# Antibody variants against a PaREP1 family protein

The target was a PaREP1 family protein from the TACK group: MGESSKILTASDVLIEEADDLLSKGDITQASEKYYKAAEESIKLLVKILDIKEIMEKVEKDGYWDLGTLDEAVQKISEKVKKSEVFEYWMSAVAILTANLSVDELENEAKEVRKLVRIADEIVNSGMA

The starting antibody Fv, numbered sequentially along each chain: VH: EVQLVQSGAEVKKPGSSVKVSCKASGGDFRIHAFSWVRQAPGQGLEWMGVIILLFHYINYAQKFQGRVTITADESTSTAYMELSSLRSEDTAVYYCARHRYVSPRGSALEYWGQGTLVTVSS VL: NFMLTQPHSVSESPGKTVTISCTRSSGSIDDSFVQWYQQRPGSAPTTVIYDNSKRPSGVPDRFSGSIDSSSNSASLTISGLKTEDEADYYCQSGERGKSIWVFGGGTKLTVL

Nothing was measured in the lab: the structures were predicted, and each effect was judged from the computed interface.

## 1. Heavy R105S

Heavy Arg105 in CDR-H3, which had no consistent target partner, became serine. Predicted binding was far stronger, and this candidate became the reference, the design on which further edits were made.

Ser105 lay lightly against target Asn107, Glu108 and Glu111, while heavy Tyr57 reached target Glu87 and Met90. Arginine had probably been too bulky here, despite the acidic surroundings.

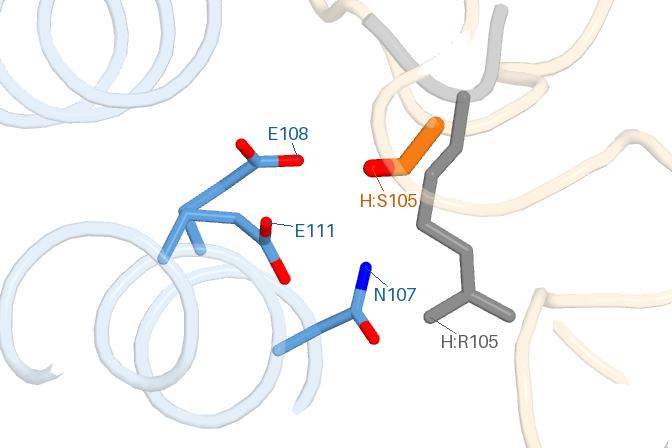
Heavy R105S, with the old side chain gray, the new one orange, and target Asn107, Glu108 and Glu111 blue. Each close-up shows one of several predicted models, with close polar atoms joined by dashes; the text counts only contacts that most of the models share.

## 2. Heavy L54F + heavy F55M + light D51R

Heavy Leu54 had grazed target Asp70 and Val93, heavy Phe55 had covered target Phe86, Met90 and Val93, and light Asp51 had faced the like-charged target Glu104. The candidate ranked about level, so the reference stayed.

Heavy Phe54 spread across target Leu66, Val93, Leu96 and Thr97, heavy Met55 kept phenylalanine's partners, and light Arg51 met target Asp103 and Glu104. The loss of heavy Tyr57's contacts may have offset these gains.

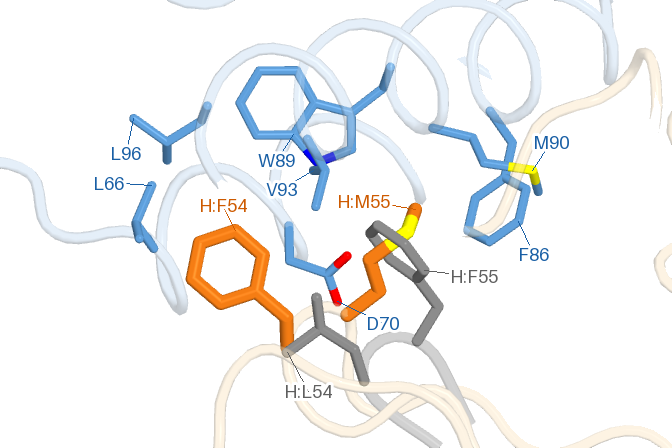
Heavy L54F + F55M with target Leu66, Asp70, Phe86, Trp89, Met90, Val93 and Leu96.

## 3. Heavy I52Y

Tyrosine replaced heavy Ile52, which rested on target Met90. Predicted affinity hardly moved, and the edit was set aside. The ring met the same methionine, apparently exchanging one nonpolar contact for an equivalent one.

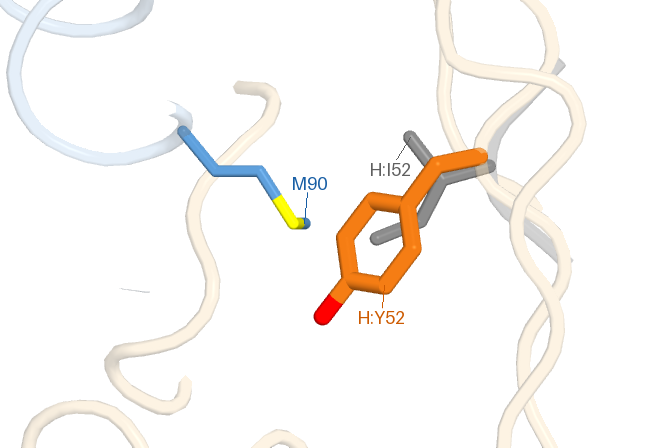
Heavy I52Y beside target Met90.

## 4. Heavy Y101N + light G97H

Heavy Tyr101 had lain against target Ala98, Leu100 and Glu104 and hydrogen-bonded to Glu108; light Gly97 had skimmed target Glu87 and Glu111. This pair ranked far worse than the reference.

Heavy Asn101 touched only target Ala94 and Leu100, and light His97 made just glancing contacts. Losing tyrosine's broad ring and hydroxyl was the likely cost, though neither edit was tested alone.

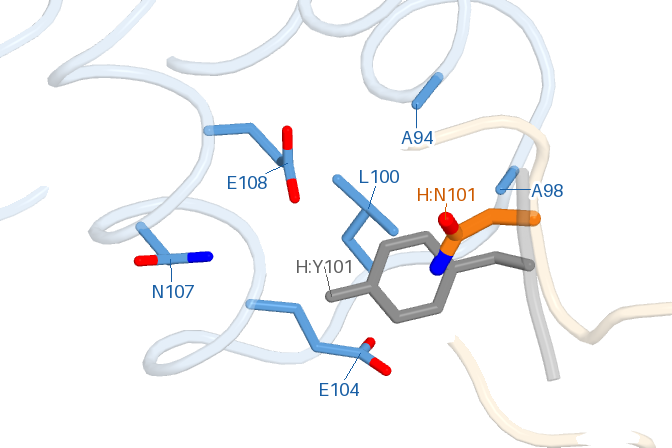
Heavy Y101N with target Ala94, Ala98, Leu100, Glu104, Asn107 and Glu108.

## 5. Heavy I52Y + heavy L54I + light G94F

Heavy Ile52 had touched target Met90, heavy Leu54 had brushed target Asp70 and Val93, and light Gly94 had lacked a regular partner. Predicted affinity rose, making this the new reference.

Heavy Tyr52 stayed on target Met90, heavy Ile54 reached target Leu66, and light Phe94 leaned on target Glu87. Heavy Ser105 also gained a hydrogen bond to target Asn107. Since I52Y alone had been neutral, the benefit probably involved the other edits or the combination.

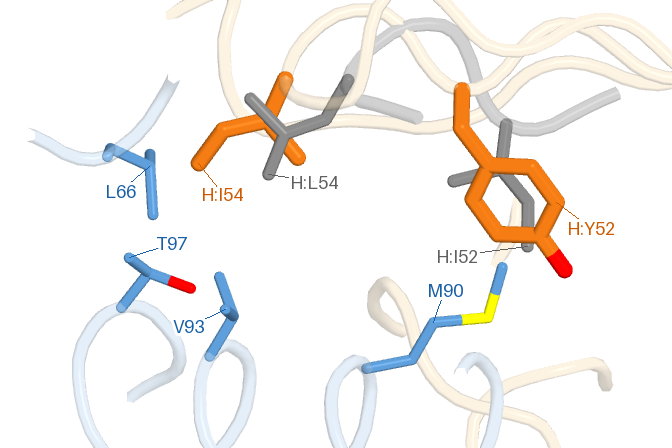
Heavy I52Y + L54I with target Leu66, Met90, Val93 and Thr97.

## 6. Heavy Y101K + heavy P104N

Heavy Tyr101 had engaged target Ala94, Ala98, Leu100 and Glu108, while heavy Pro104 had sat on target Glu87 and Met90. The edits were expected to reduce affinity greatly and were dropped.

In a shifted pose, heavy Lys101 formed a salt bridge with target Glu104 and bonded to the backbone of Ala98 and Asn99. Heavy Asn104 made a backbone hydrogen bond with target Glu108. These polar links apparently could not replace tyrosine's packing, proline's rigidity, or both.

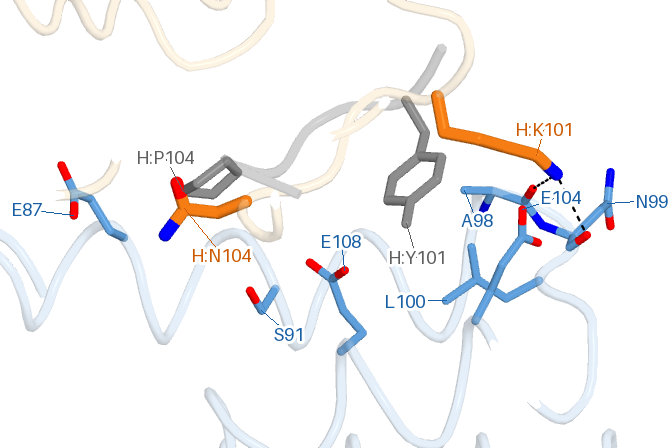
Heavy Y101K + P104N with target Glu87, Ser91, Ala98, Asn99, Leu100, Glu104 and Glu108.

## 7. Heavy Y52I + light F94N + light G97S

Heavy Tyr52 had contacted target Met90, light Phe94 had rested on target Glu87, and light Gly97 had made backbone hydrogen bonds with target Ser83 and Glu87. The candidate ranked lower than the reference.

Heavy Ile52 kept the methionine contact, but light Asn94 disengaged and light Ser97 bonded to target Glu111 instead. A looser CDR-L3 hold around target Glu87 may explain the decline.

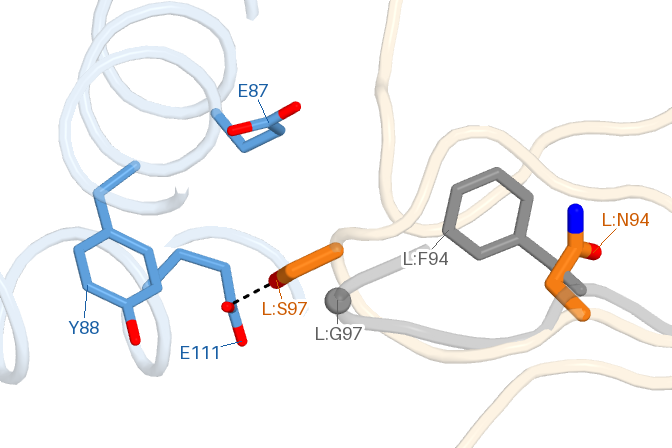
Light F94N + G97S near target Glu87, Tyr88 and Glu111, with the old binder overlaid on the new pose.

## 8. Heavy G106R + light F94Y

Heavy Gly106 had just reached target Glu108, and light Phe94 had lain on target Glu87. Predicted binding was much weaker, so neither edit was kept.

Light Tyr94 added a hydrogen bond to target Glu87. Heavy Arg106 bonded to target Asn107 but approached the positive Lys110. The pose moved, and heavy Arg100 lost its salt bridge to target Glu104. Arginine's bulk or repulsion may have displaced the antibody, although the tyrosine could have contributed.

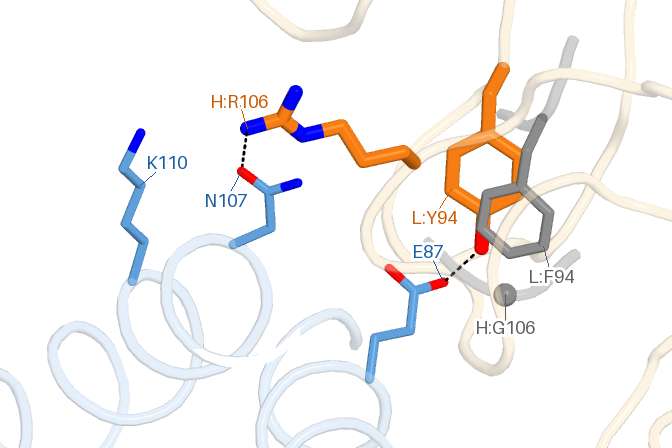
Heavy G106R + light F94Y with target Glu87, Asn107 and Lys110.

## 9. Heavy Y52V + heavy F55I + heavy G106K

Heavy Tyr52 and Phe55 had shared target Met90, with the phenylalanine also covering target Phe86, Trp89 and Val93; heavy Gly106 had grazed target Glu108. The ranking was essentially unchanged, and the reference stood.

Heavy Val52 lost contact, heavy Ile55 met target Asp70, Phe86 and Val93, and heavy Lys106 paired with target Glu104. That salt bridge may have balanced the reduced packing. Positive charge at heavy 106 thus seemed tolerable in itself.

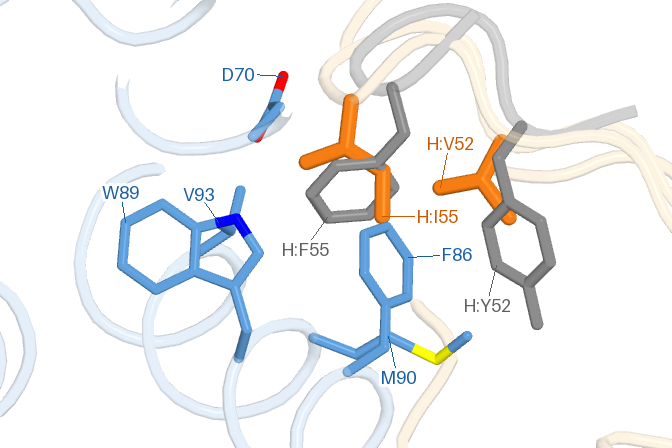
Heavy Y52V + F55I with target Asp70, Phe86, Trp89, Met90 and Val93.

## 10. Heavy Y52M + light R96P + light G97E

Heavy Tyr52 had touched target Met90, light Arg96 had formed a salt bridge with target Glu111, and light Gly97 had bonded to target Ser83 and Glu87. Predicted affinity fell sharply against the reference.

No reliable pose emerged, so new contacts could not be assigned. Removing a positive charge and adding a negative one near glutamates was plausibly unfavorable, and proline may have distorted the loop.

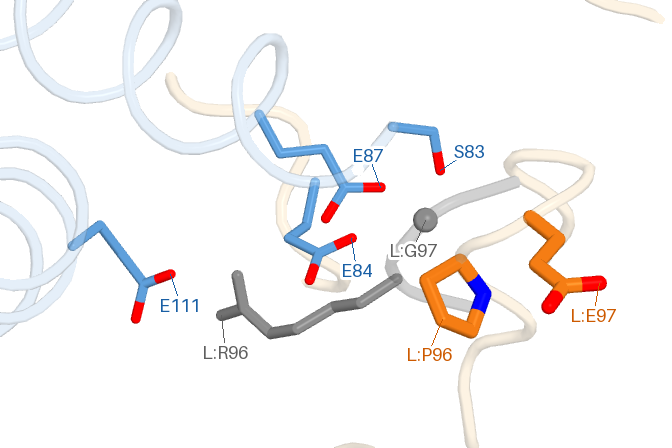
Light R96P + G97E with target Ser83, Glu84, Glu87 and Glu111.

## 11. Heavy I31Q + heavy Y52M + light K98S

Heavy Ile31 and light Lys98 had made faint contact with target Thr97 and Glu87, respectively, and heavy Tyr52 had rested on target Met90. The candidate ranked worse and was discarded.

None of the replacements held a target partner. As the pose shifted, heavy Ile54 left target Leu66 and heavy Phe55 left target Phe86, suggesting an indirect loss of packing that could not be traced to one edit.

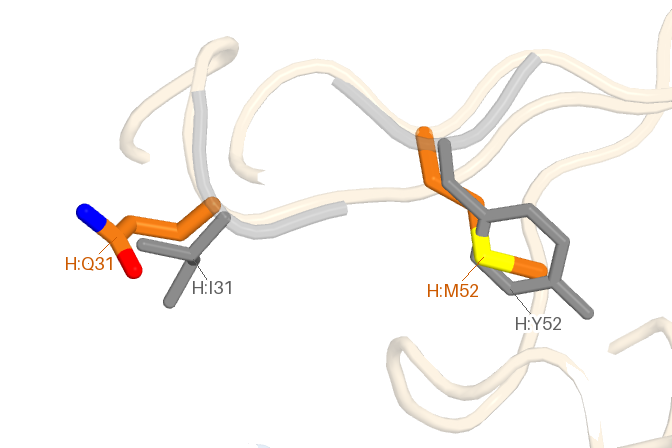
Heavy I31Q + Y52M, with the old binder overlaid on the new pose and no target residue near enough to draw.

## 12. Heavy V102W

Heavy Val102, which sat against target Ala94, became tryptophan. Predicted binding stayed similar, and valine was retained.

The indole covered target Ala94, Thr97 and Ala98 and hydrogen-bonded to Thr97. However, heavy Tyr101 lost both alanines, so the larger ring seemed mainly to take over its neighbor's surface.

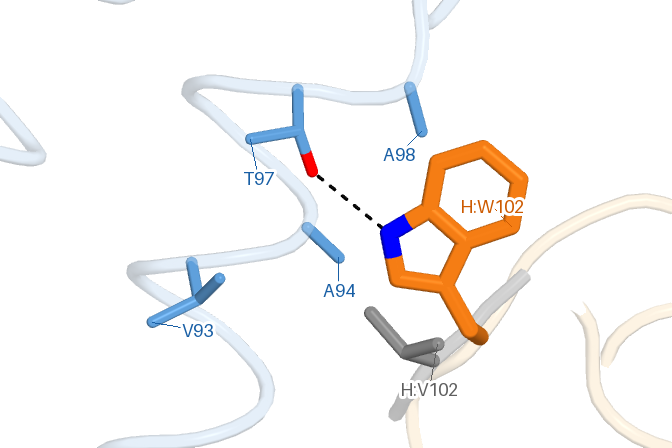
Heavy V102W with target Val93, Ala94, Thr97 and Ala98.

## 13. Light S99G + light W101M

Light Ser99 had bonded to target Glu87 through both backbone and side chain, whereas light Trp101 had no lasting target contact. The pair ranked better and became the reference.

Light Gly99 kept the backbone bond, light Met101 remained unengaged, and light Phe94 came away from target Glu87. These contacts did not explain the gain; a change in loop flexibility or internal packing was possible.

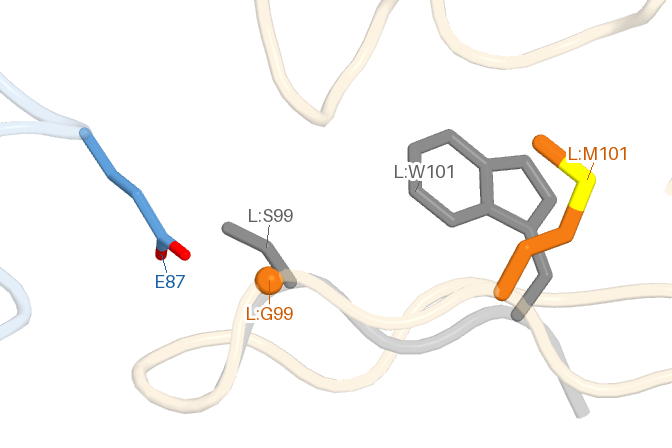
Light S99G + W101M with target Glu87.

## 14. Heavy I54V + heavy S103F + heavy S105Q

Heavy Ile54 had touched target Leu66 and Val93. Heavy Ser103 had nestled against target Met90 and Ser91 while bonding to Glu108, and heavy Ser105 had bonded to target Asn107. This candidate ranked far lower than the reference.

The antibody could not be placed with confidence. Enlarging the serines probably crowded CDR-H3, consistent with candidate 1, but the edits were not separated.

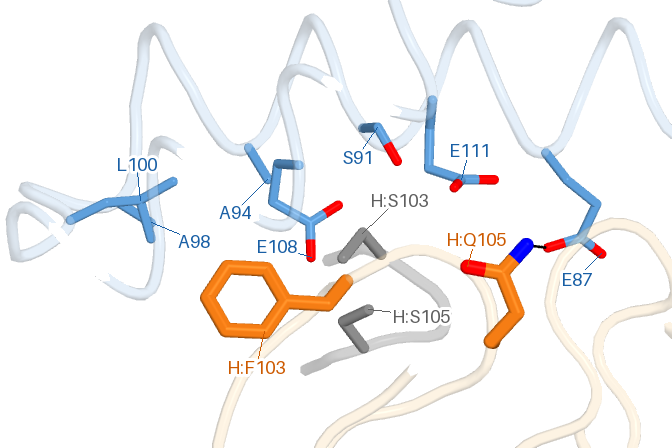
Heavy S103F + S105Q with target Glu87, Ser91, Ala94, Ala98, Leu100, Glu108 and Glu111.

## 15. Heavy F55K

Lysine replaced heavy Phe55, which lay among target Phe86, Trp89, Met90 and Val93. Predicted affinity fell steeply, and phenylalanine was kept.

The resulting pose was uncertain. Methionine and isoleucine had been tolerated here alongside other edits, so the likely problem was burying a charge in a hydrophobic patch.

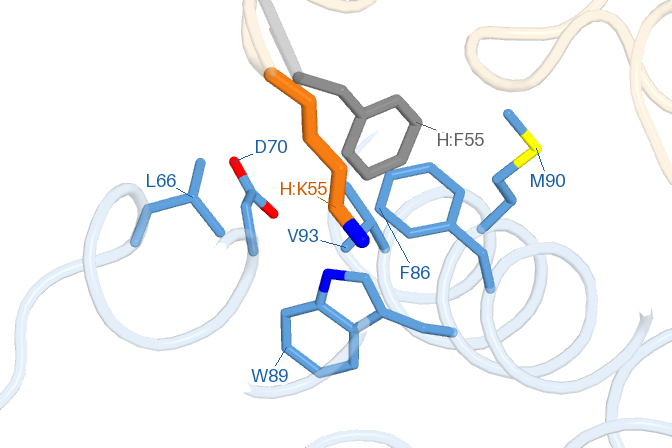
Heavy F55K overlaid on the earlier design's pose, with target Leu66, Asp70, Phe86, Trp89, Met90 and Val93.

## 16. Light F33L + light D51K

Light Phe33 had leaned on target Asn107, and light Asp51 had sat near the similarly acidic target Glu104. Little change in affinity was predicted, leaving the reference in place.

Light Lys51 formed a salt bridge with target Glu104, but light Leu33 and heavy Ser105 no longer held target Asn107. The better charge match and lost contacts may have cancelled out.

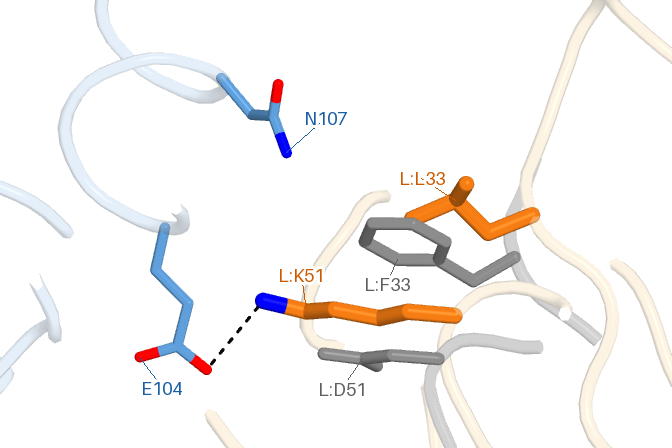
Light F33L + D51K with target Glu104 and Asn107.

## 17. Light G99Q

Light Gly99, which made a backbone hydrogen bond with target Glu87, became glutamine. The candidate ranked about the same and was not adopted. Glutamine touched target Phe86 and hydrogen-bonded to Glu87, perhaps gaining only enough to pay for ordering its flexible side chain.

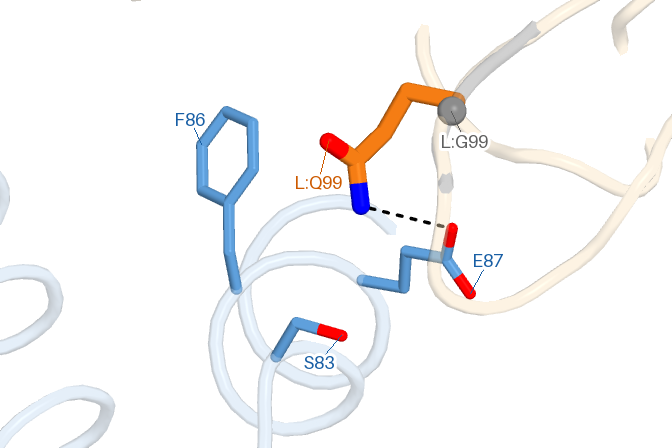
Light G99Q with target Ser83, Phe86 and Glu87.

## Final design and target preferences

Candidate 13 was the best overall and ranked far better than the start. It carried heavy I52Y + L54I + R105S and light G94F + S99G + W101M.

Its sequence: VH: EVQLVQSGAEVKKPGSSVKVSCKASGGDFRIHAFSWVRQAPGQGLEWMGVIYLIFHYINYAQKFQGRVTITADESTSTAYMELSSLRSEDTAVYYCARHRYVSPSGSALEYWGQGTLVTVSS VL: NFMLTQPHSVSESPGKTVTISCTRSSGSIDDSFVQWYQQRPGSAPTTVIYDNSKRPSGVPDRFSGSIDSSSNSASLTISGLKTEDEADYYCQSFERGKGIMVFGGGTKLTVL

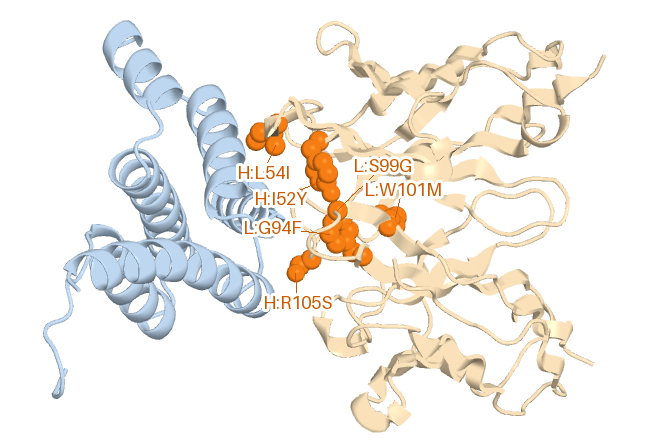
The final complex, with the target pale blue, the binder pale orange and side chains that differ from the start as orange spheres.

The predictions favored a nonpolar CDR-H2 surface. Heavy 55 needed a hydrophobic side chain against target Phe86, Trp89, Met90 and Val93, while heavy 52 and 54 accepted aliphatic or aromatic residues. In CDR-H3, they favored heavy Tyr101 spanning target Ala94, Ala98, Leu100 and Glu108, and heavy Pro104 flanked by small polar serines that bonded to target Glu108 and Asn107.

The best model also paired heavy Arg100, light Lys54 and light Arg96 with target Glu104, Asp103 and Glu111, respectively, and light Gly97 and Gly99 made backbone bonds with target Glu87. Extra salt bridges or larger rings did not reliably raise predicted affinity.

The clearest things to avoid were lysine at heavy 55 and arginine at heavy 105. Combined edits also argued, less directly, against removing the ring at heavy 101, enlarging heavy Ser103, or making CDR-L3 more acidic.